# Fitting a nanobody to a peptidyl-prolyl cis-trans isomerase

A tryptophan, with its broad double ring, stands out at this site on a peptidyl-prolyl cis-trans isomerase. It shares the surface with tyrosines, isoleucines and loops rich in charged residues.

The target sequence: MTLTPDGLYYHDLALGTGEEAQLNDRVTIHYNGWHPDGTLFDSSVALEEPIQFVLGVREVILGWEVGIRGMKVGGRRILVIPPKLGYGSRGLPGVVPRNATLVFEVRLLDVRDQVLQSYRR

The starting nanobody: QVQLVESGGGLVQAGGSLRLSCAASGSDISYASMGWYRQAPGKQRELVATIDFDDGTAYADSVKGRFTISRDNAKNTVYLQMNSLKPEDTAVYYCRHLVPREGRLRDYWGQGTQVTVSS

Structure prediction before any mutation:
Amino acid sequence: MTLTPDGLYYHDLALGTGEEAQLNDRVTIHYNGWHPDGTLFDSSVALEEPIQFVLGVREVILGWEVGIRGMKVGGRRILVIPPKLGYGSRGLPGVVPRNATLVFEVRLLDVRDQVLQSYRR
Amino acid sequence: QVQLVESGGGLVQAGGSLRLSCAASGSDISYASMGWYRQAPGKQRELVATIDFDDGTAYADSVKGRFTISRDNAKNTVYLQMNSLKPEDTAVYYCRHLVPREGRLRDYWGQGTQVTVSS
């Protein structure tokens, strides 16, 4: 695994060949999220509902912003997110304990330049 | 069911101020990322400001220094203070509630509130 300066670990399961996700790009991903013991706590794949957000504007946890940056479309990446880049000392009641490390698998499906960015209703 | 109700829009002269409110129900906003977005006539919806659950904020360049996002967790309400308003700020403003958990990332949007800035 590779350690980022922010304290996130990542490992590429597959390198993408498409557009690279950069700061202020709108990305579309699928993900699975586990606690370190392997318990699944969150998944867009199970619901067949990919998610869309802009990198670097605080729409999602910092661990995703750090970990997804530099991925290319078609890529699959494992993220190990320390609490300070996740849900911190508060956690997420009923879902994420306080001070939890989280494991995500992220599949980057699409990247759009922020210059062309729009949100649909 | 999560509901978001925006208020505080209206007609204002250029240089004036407005404060938008977004009252949330069915979800505790203290655990969510919240944001304000706007859609001007003939344009696509764009991000204005966001506030994460740790009160970290981000702003569009066009509003930085003029607009301030904030929240009151006790009232389950998010605010957008808009100062030094310009005609180009004319738009419908939407509140967004993003809940990325339990494999159920849900975009909740309010109905919007009209802001019209006249010269």

Numbering runs sequentially along each chain, with no antibody scheme. At the start, the binder's CDR1 loop lay against target R90, L92 and P93, while CDR2 met V57, R58, I61 and Y87. CDR3 reached the target's acidic D42, E49 and E59, and the framework rested on its Y119.

Each variant was compared with its parent, the best design up to that point. All structures were predicted, and every effect described here was computed from them rather than measured.

## CDR3 and the target's aromatic residues

A58N + P100L, in CDR2 and CDR3, was predicted to be highly advantageous. Binder P100 had made a backbone hydrogen bond to target Y87, whereas the leucine packed against target Y31, I51 and W64. Binder N58 still touched target V57, binder L105 gained target F53, and binder Y37 lost its hydrogen bond to target E59. Covering nonpolar surface with leucine is a plausible explanation, though neither mutation was tested alone. This variant became the parent.

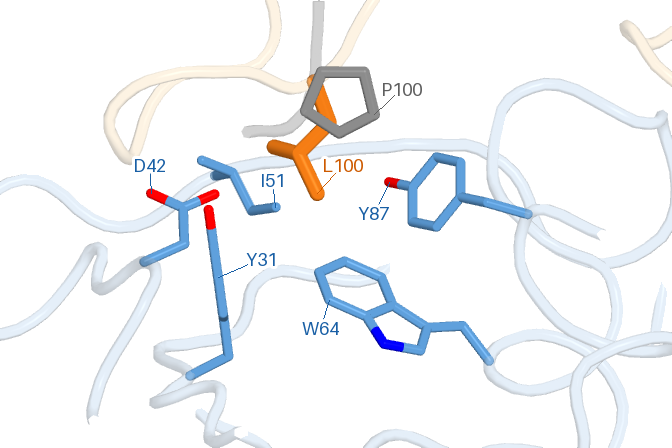
P100L beside target Y31, I51, W64 and Y87, with the old side chain gray, the new one orange and target residues blue. In every panel, a dashed line is a polar contact in that particular model; a bond that most other predictions lack is treated as absent in the text.

With S30Y + L105R, in CDR1 and CDR3, the modelled interaction got weaker. The tyrosine kept a backbone hydrogen bond to target R90 but replaced serine's side-chain bond with packing. Binder R105 gave up leucine's contacts with target I51 and F53 for a salt bridge to E49, which binder R104 lost. Nonpolar packing may thus have been spent merely to swap E49's partner. The parent stayed.

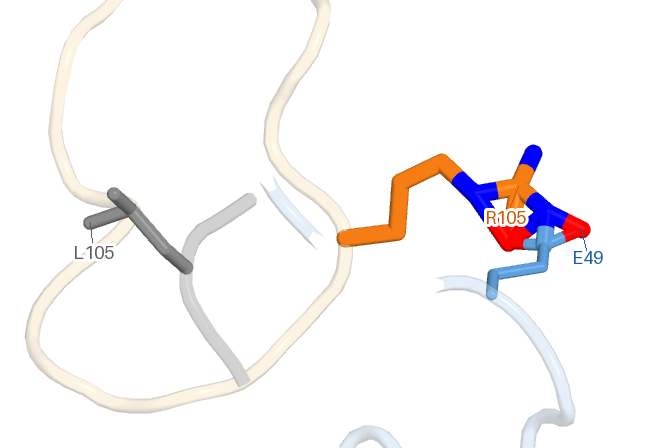
L105R near target E49, with the old binder laid onto the new pose.

## The target loops around R58 and R90

T50A + L98F underperformed badly in silico. In the parent, T50 in CDR2 hydrogen-bonded to the backbone of target V57, and L98 in CDR3 lay against target E59. The variant could not be placed reliably, so its contacts are unknown. Alanine lacks the hydroxyl for that bond, and phenylalanine may have fitted poorly where leucine sat.

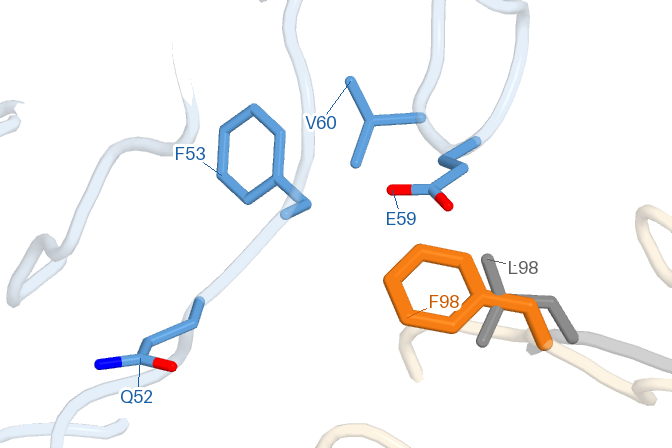
L98F among target Q52, F53, E59 and V60.

Y31M + D52E, in CDR1 and CDR2, was predicted to be severely damaging. Binder Y31 had rested on target L92 and P93, and binder D52 had formed a salt bridge with target R58. No trustworthy complex emerged. Methionine lacks a flat ring and glutamate holds its charge farther out, so either could have disturbed the fit.

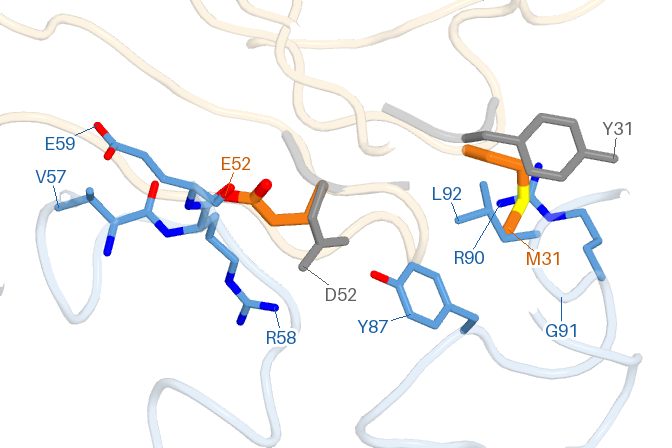
Y31M + D52E laid onto the parent's pose, near target R58, R90 and L92.

S30R + E102R, in CDR1 and CDR3, outperformed the parent in silico. The contacts do not explain why. Binder R30 lost serine's hydrogen bonds to target R90 and packed against it, bringing like charges together, while position 102 only grazed target D42 and L47 before and after. Removing a negative charge near D42 may have helped. Both mutations were carried forward.

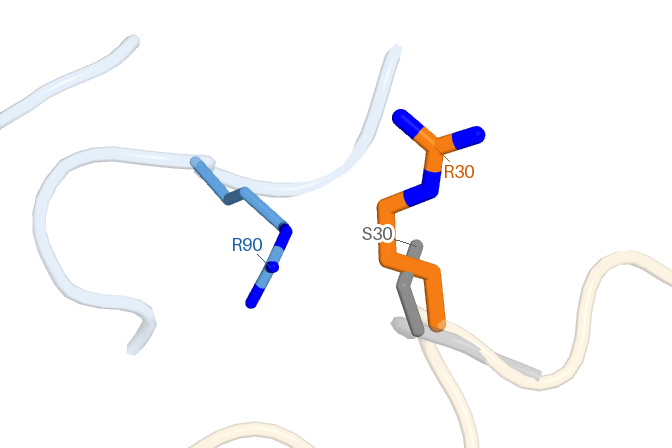
S30R next to target R90.

The modelled interaction became much weaker with Y31R + R104G. The binder's Y31 ring had covered target R90, L92 and P93, while R104 in CDR3 had leaned on target L47 and paired with E49. The variant's placement was uncertain. Possible costs include further positive charge beside target R90, a lost salt bridge and a floppier CDR3.

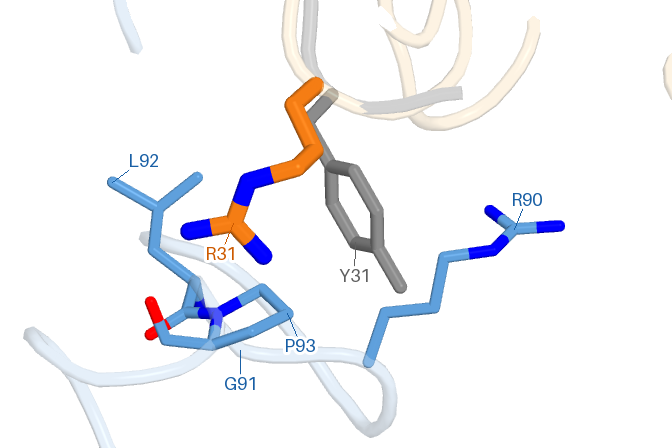
Y31R laid onto the parent's pose beside target R90, G91, L92 and P93.

F53V + R102K, in CDR2 and CDR3, was predicted to be very damaging. Binder F53 had packed against target I61, G86 and Y87, with a backbone hydrogen bond to R90, whereas binder R102 had only brushed the target. Valine may be too short to reach that patch, but with no dependable structure, and lysine introduced alongside it, this remains a guess.

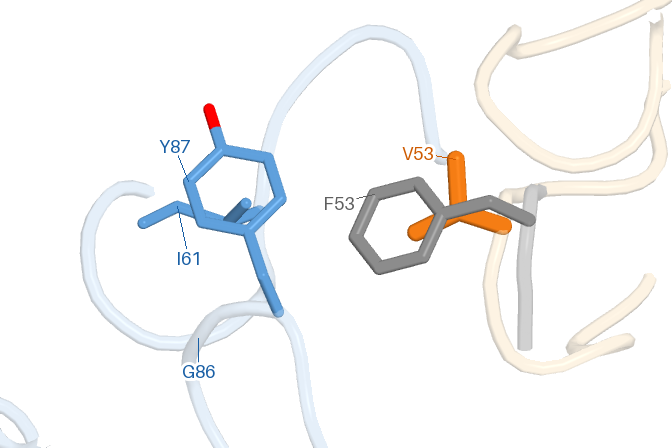
F53V laid onto the parent's pose near target I61, G86 and Y87.

## The tip of CDR3

L98H + G103W, both in CDR3, underperformed by a wide margin in silico. Binder L98 had contacted target E59, and the backbone of G103 had hydrogen-bonded to target Y31 and D42. The prediction settled on no clear arrangement. Glycine permits tight turns and close approaches that tryptophan could obstruct, and histidine made position 98 more polar.

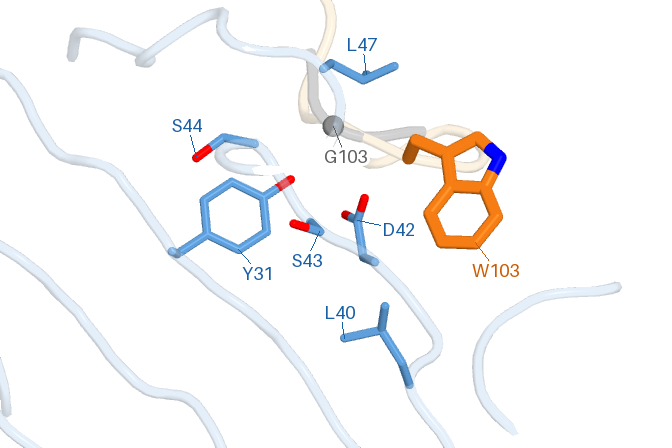
G103W among target Y31, D42, S43, S44 and L47.

L100A + L105I made the modelled interaction far weaker. The parent's L100 had touched target Y31 and W64, and its L105 had touched target I51 and F53. The new contacts could not be established. Alanine removes most of a leucine and isoleucine moves its branch toward the backbone, so both may have loosened the nonpolar packing.

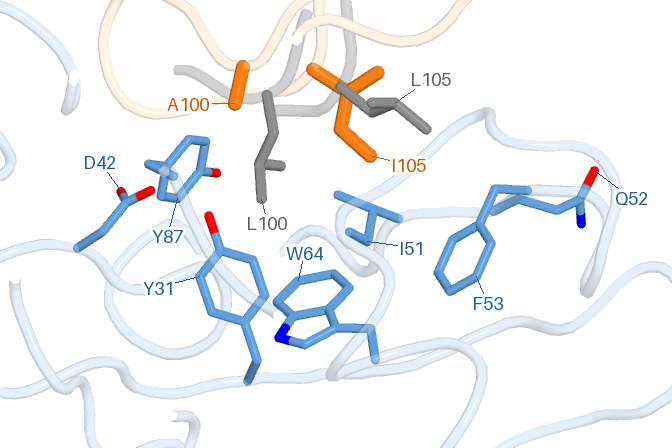
L100A + L105I laid onto the parent's pose, with target Y31, I51, F53 and W64.

## CDR2 and CDR3 around target Y87 and W64

F53I + D54N, both in CDR2, was predicted to be advantageous. Isoleucine let go of target I61 and G86 but kept the packing on Y87 and the backbone hydrogen bond to R90. Binder D54 had lacked a steady partner, whereas N54 hydrogen-bonded to the backbone of target G86. Unlike aspartate, asparagine can donate a hydrogen bond to a carbonyl, which may have offset the reduced packing. The pair joined the parent.

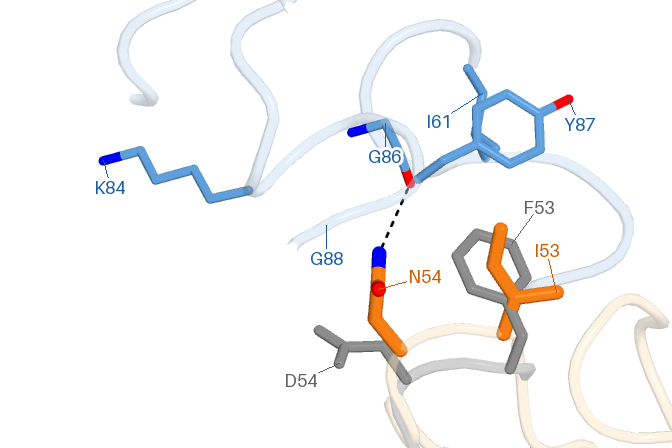
F53I + D54N beside target I61, G86 and Y87.

In CDR3, L98V + L100F underperformed in silico. The shorter V98 scarcely reached target E59, and F100 packed on target I51 and W64 where leucine had met Y31 and W64. Binder L105 also lost target F53. Both mutations preserved nonpolar character, which suggests that shape mattered here too.

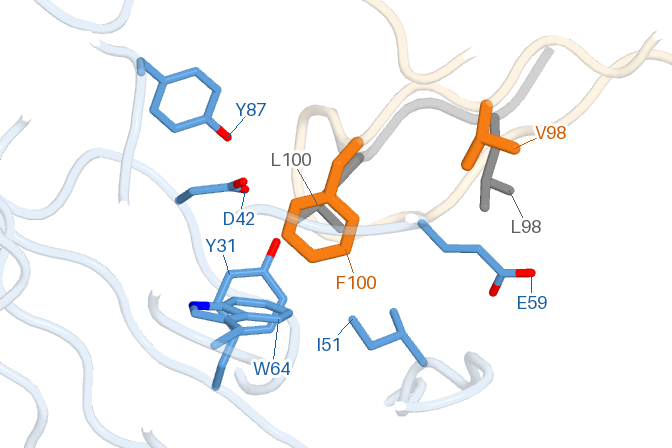
L98V + L100F with target Y31, I51, E59 and W64.

For L98D + R102G, the predicted effect was strongly damaging. Binder L98 had sat against target E59, and in this parent the backbone of R102 hydrogen-bonded to target D42. No reliable binding geometry was found. Aspartate would put a negative charge next to E59, and glycine, though able to make the same backbone bond, may have slackened the loop.

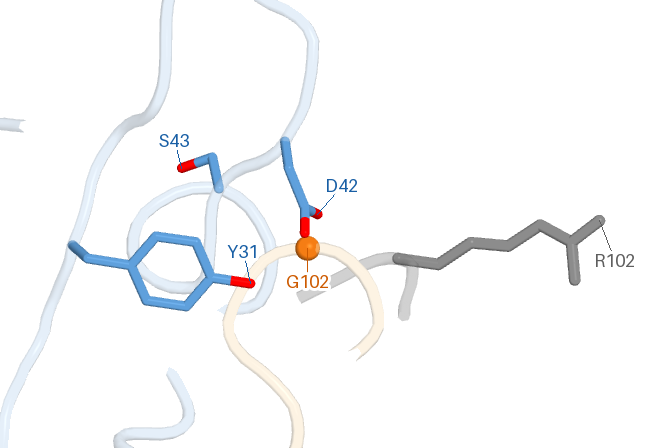
R102G laid onto the parent's pose near target Y31, D42 and S43.

G56S + L100V, in CDR2 and CDR3, left the modelled interaction much weaker. The contacts offer little explanation. Position 56 skimmed target R58 as either residue, and V100 retained leucine's partners, target Y31 and W64, while adding I51. Touching the same residues evidently did not guarantee an equally good prediction.

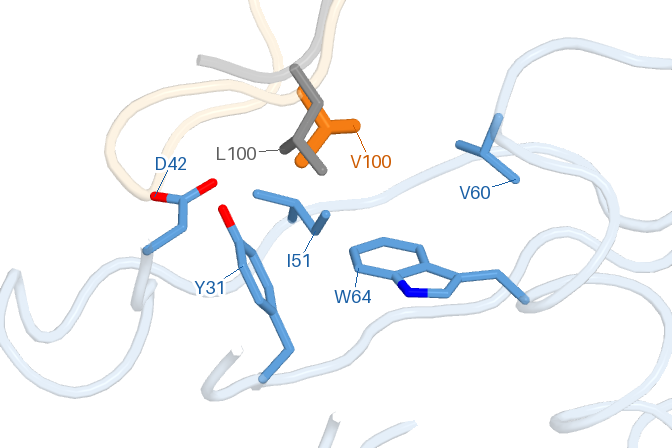
L100V among target Y31, I51, V60 and W64.

## CDR2 from target V57 to G86

T50W + N58W was predicted to be highly damaging. Binder T50 had hydrogen-bonded to the backbone of target V57, and N58 had nestled against target V57 and R58. The variant had no convincing docked position. It lacked the threonine hydroxyl, and two bulky rings may have crowded a loop that lay close to the binder.

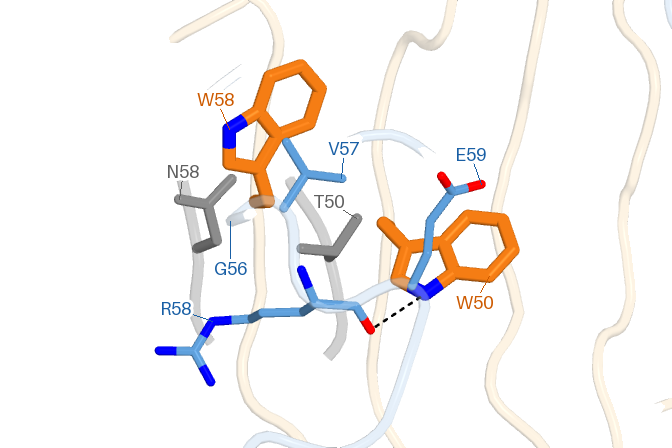
T50W + N58W against target G56, V57, R58 and E59.

I53Y + L100M, in CDR2 and CDR3, underperformed the parent in silico. Tyrosine kept isoleucine's contacts and added target I61, and methionine met target Y31 and W64 as leucine had. Binder G103 lost its backbone hydrogen bond to target Y31, hinting at a shifted CDR3 tip. However, binder D55 and T57 gained polar contacts, so the cause is unclear.

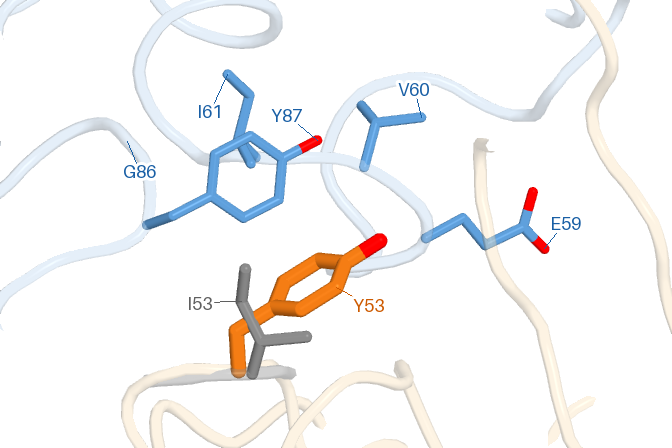
I53Y near target I61, G86 and Y87.

With D52N + N54L, the modelled interaction weakened sharply. The parent's D52 had paired with target R58, and its N54 had bonded to the backbone of target G86. The new complex was too uncertain to interpret, but neutral asparagine cannot form a salt bridge and leucine's side chain cannot hydrogen-bond. Either loss could have contributed.

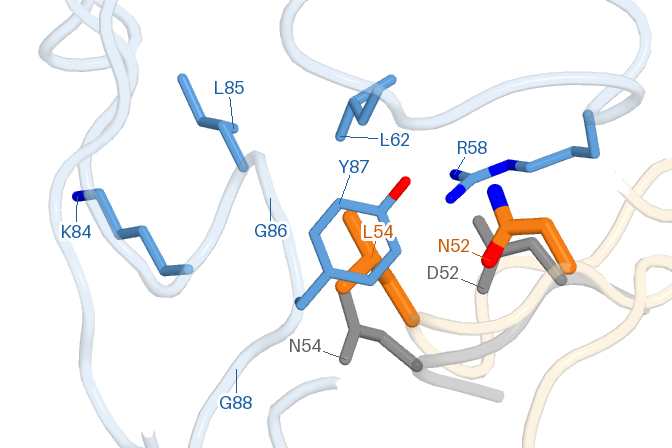
D52N + N54L laid onto the parent's pose, with target R58, G86 and Y87.

## The whole interface

The best design came from the F53I + D54N variant and carried S30R + F53I + D54N + A58N + P100L + E102R. It far outperformed the starting nanobody in silico, and its interface was predicted with confidence.

Its sequence: QVQLVESGGGLVQAGGSLRLSCAASGSDIRYASMGWYRQAPGKQRELVATIDINDGTNYADSVKGRFTISRDNAKNTVYLQMNSLKPEDTAVYYCRHLVLRRGRLRDYWGQGTQVTVSS

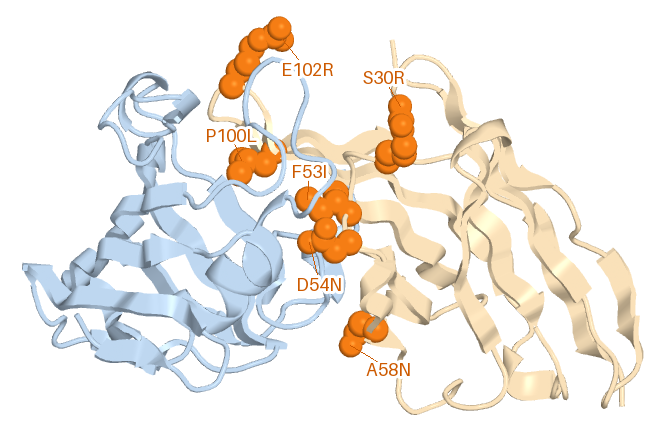
The final complex, with the target pale blue, the binder pale orange and side chains that differ from the start as orange spheres.

Because mutations came in pairs, preferences at single positions are inferences. In CDR3, the predictions favored leucines: L98 against target E59, L100 on target Y31 and W64, and L105 on target I51 and F53. Around them, they favored binder G103, whose backbone bonded to target Y31 and D42, and arginines at 102 and 104 near the target's acidic D42 and E49. Binder R96 paired with target E59 and the framework covered target Y119, though those positions were never varied.

In CDR2, the predictions favored compact polar side chains with specific partners: T50 for the backbone of target V57, D52 for target R58 and N54 for the backbone of target G86. Binder I53 supplied nonpolar contact with target Y87, and in CDR1 the ring of Y31 covered target R90, L92 and P93.

The predictions argued against bulky rings at binder positions 50, 58 and 103, against charging or reshaping the CDR3 leucines, and against removing the salt bridges to target R58 and E49. Overall, they favored medium-sized nonpolar side chains on the target's aromatic surface, bordered by short polar ones along its loops.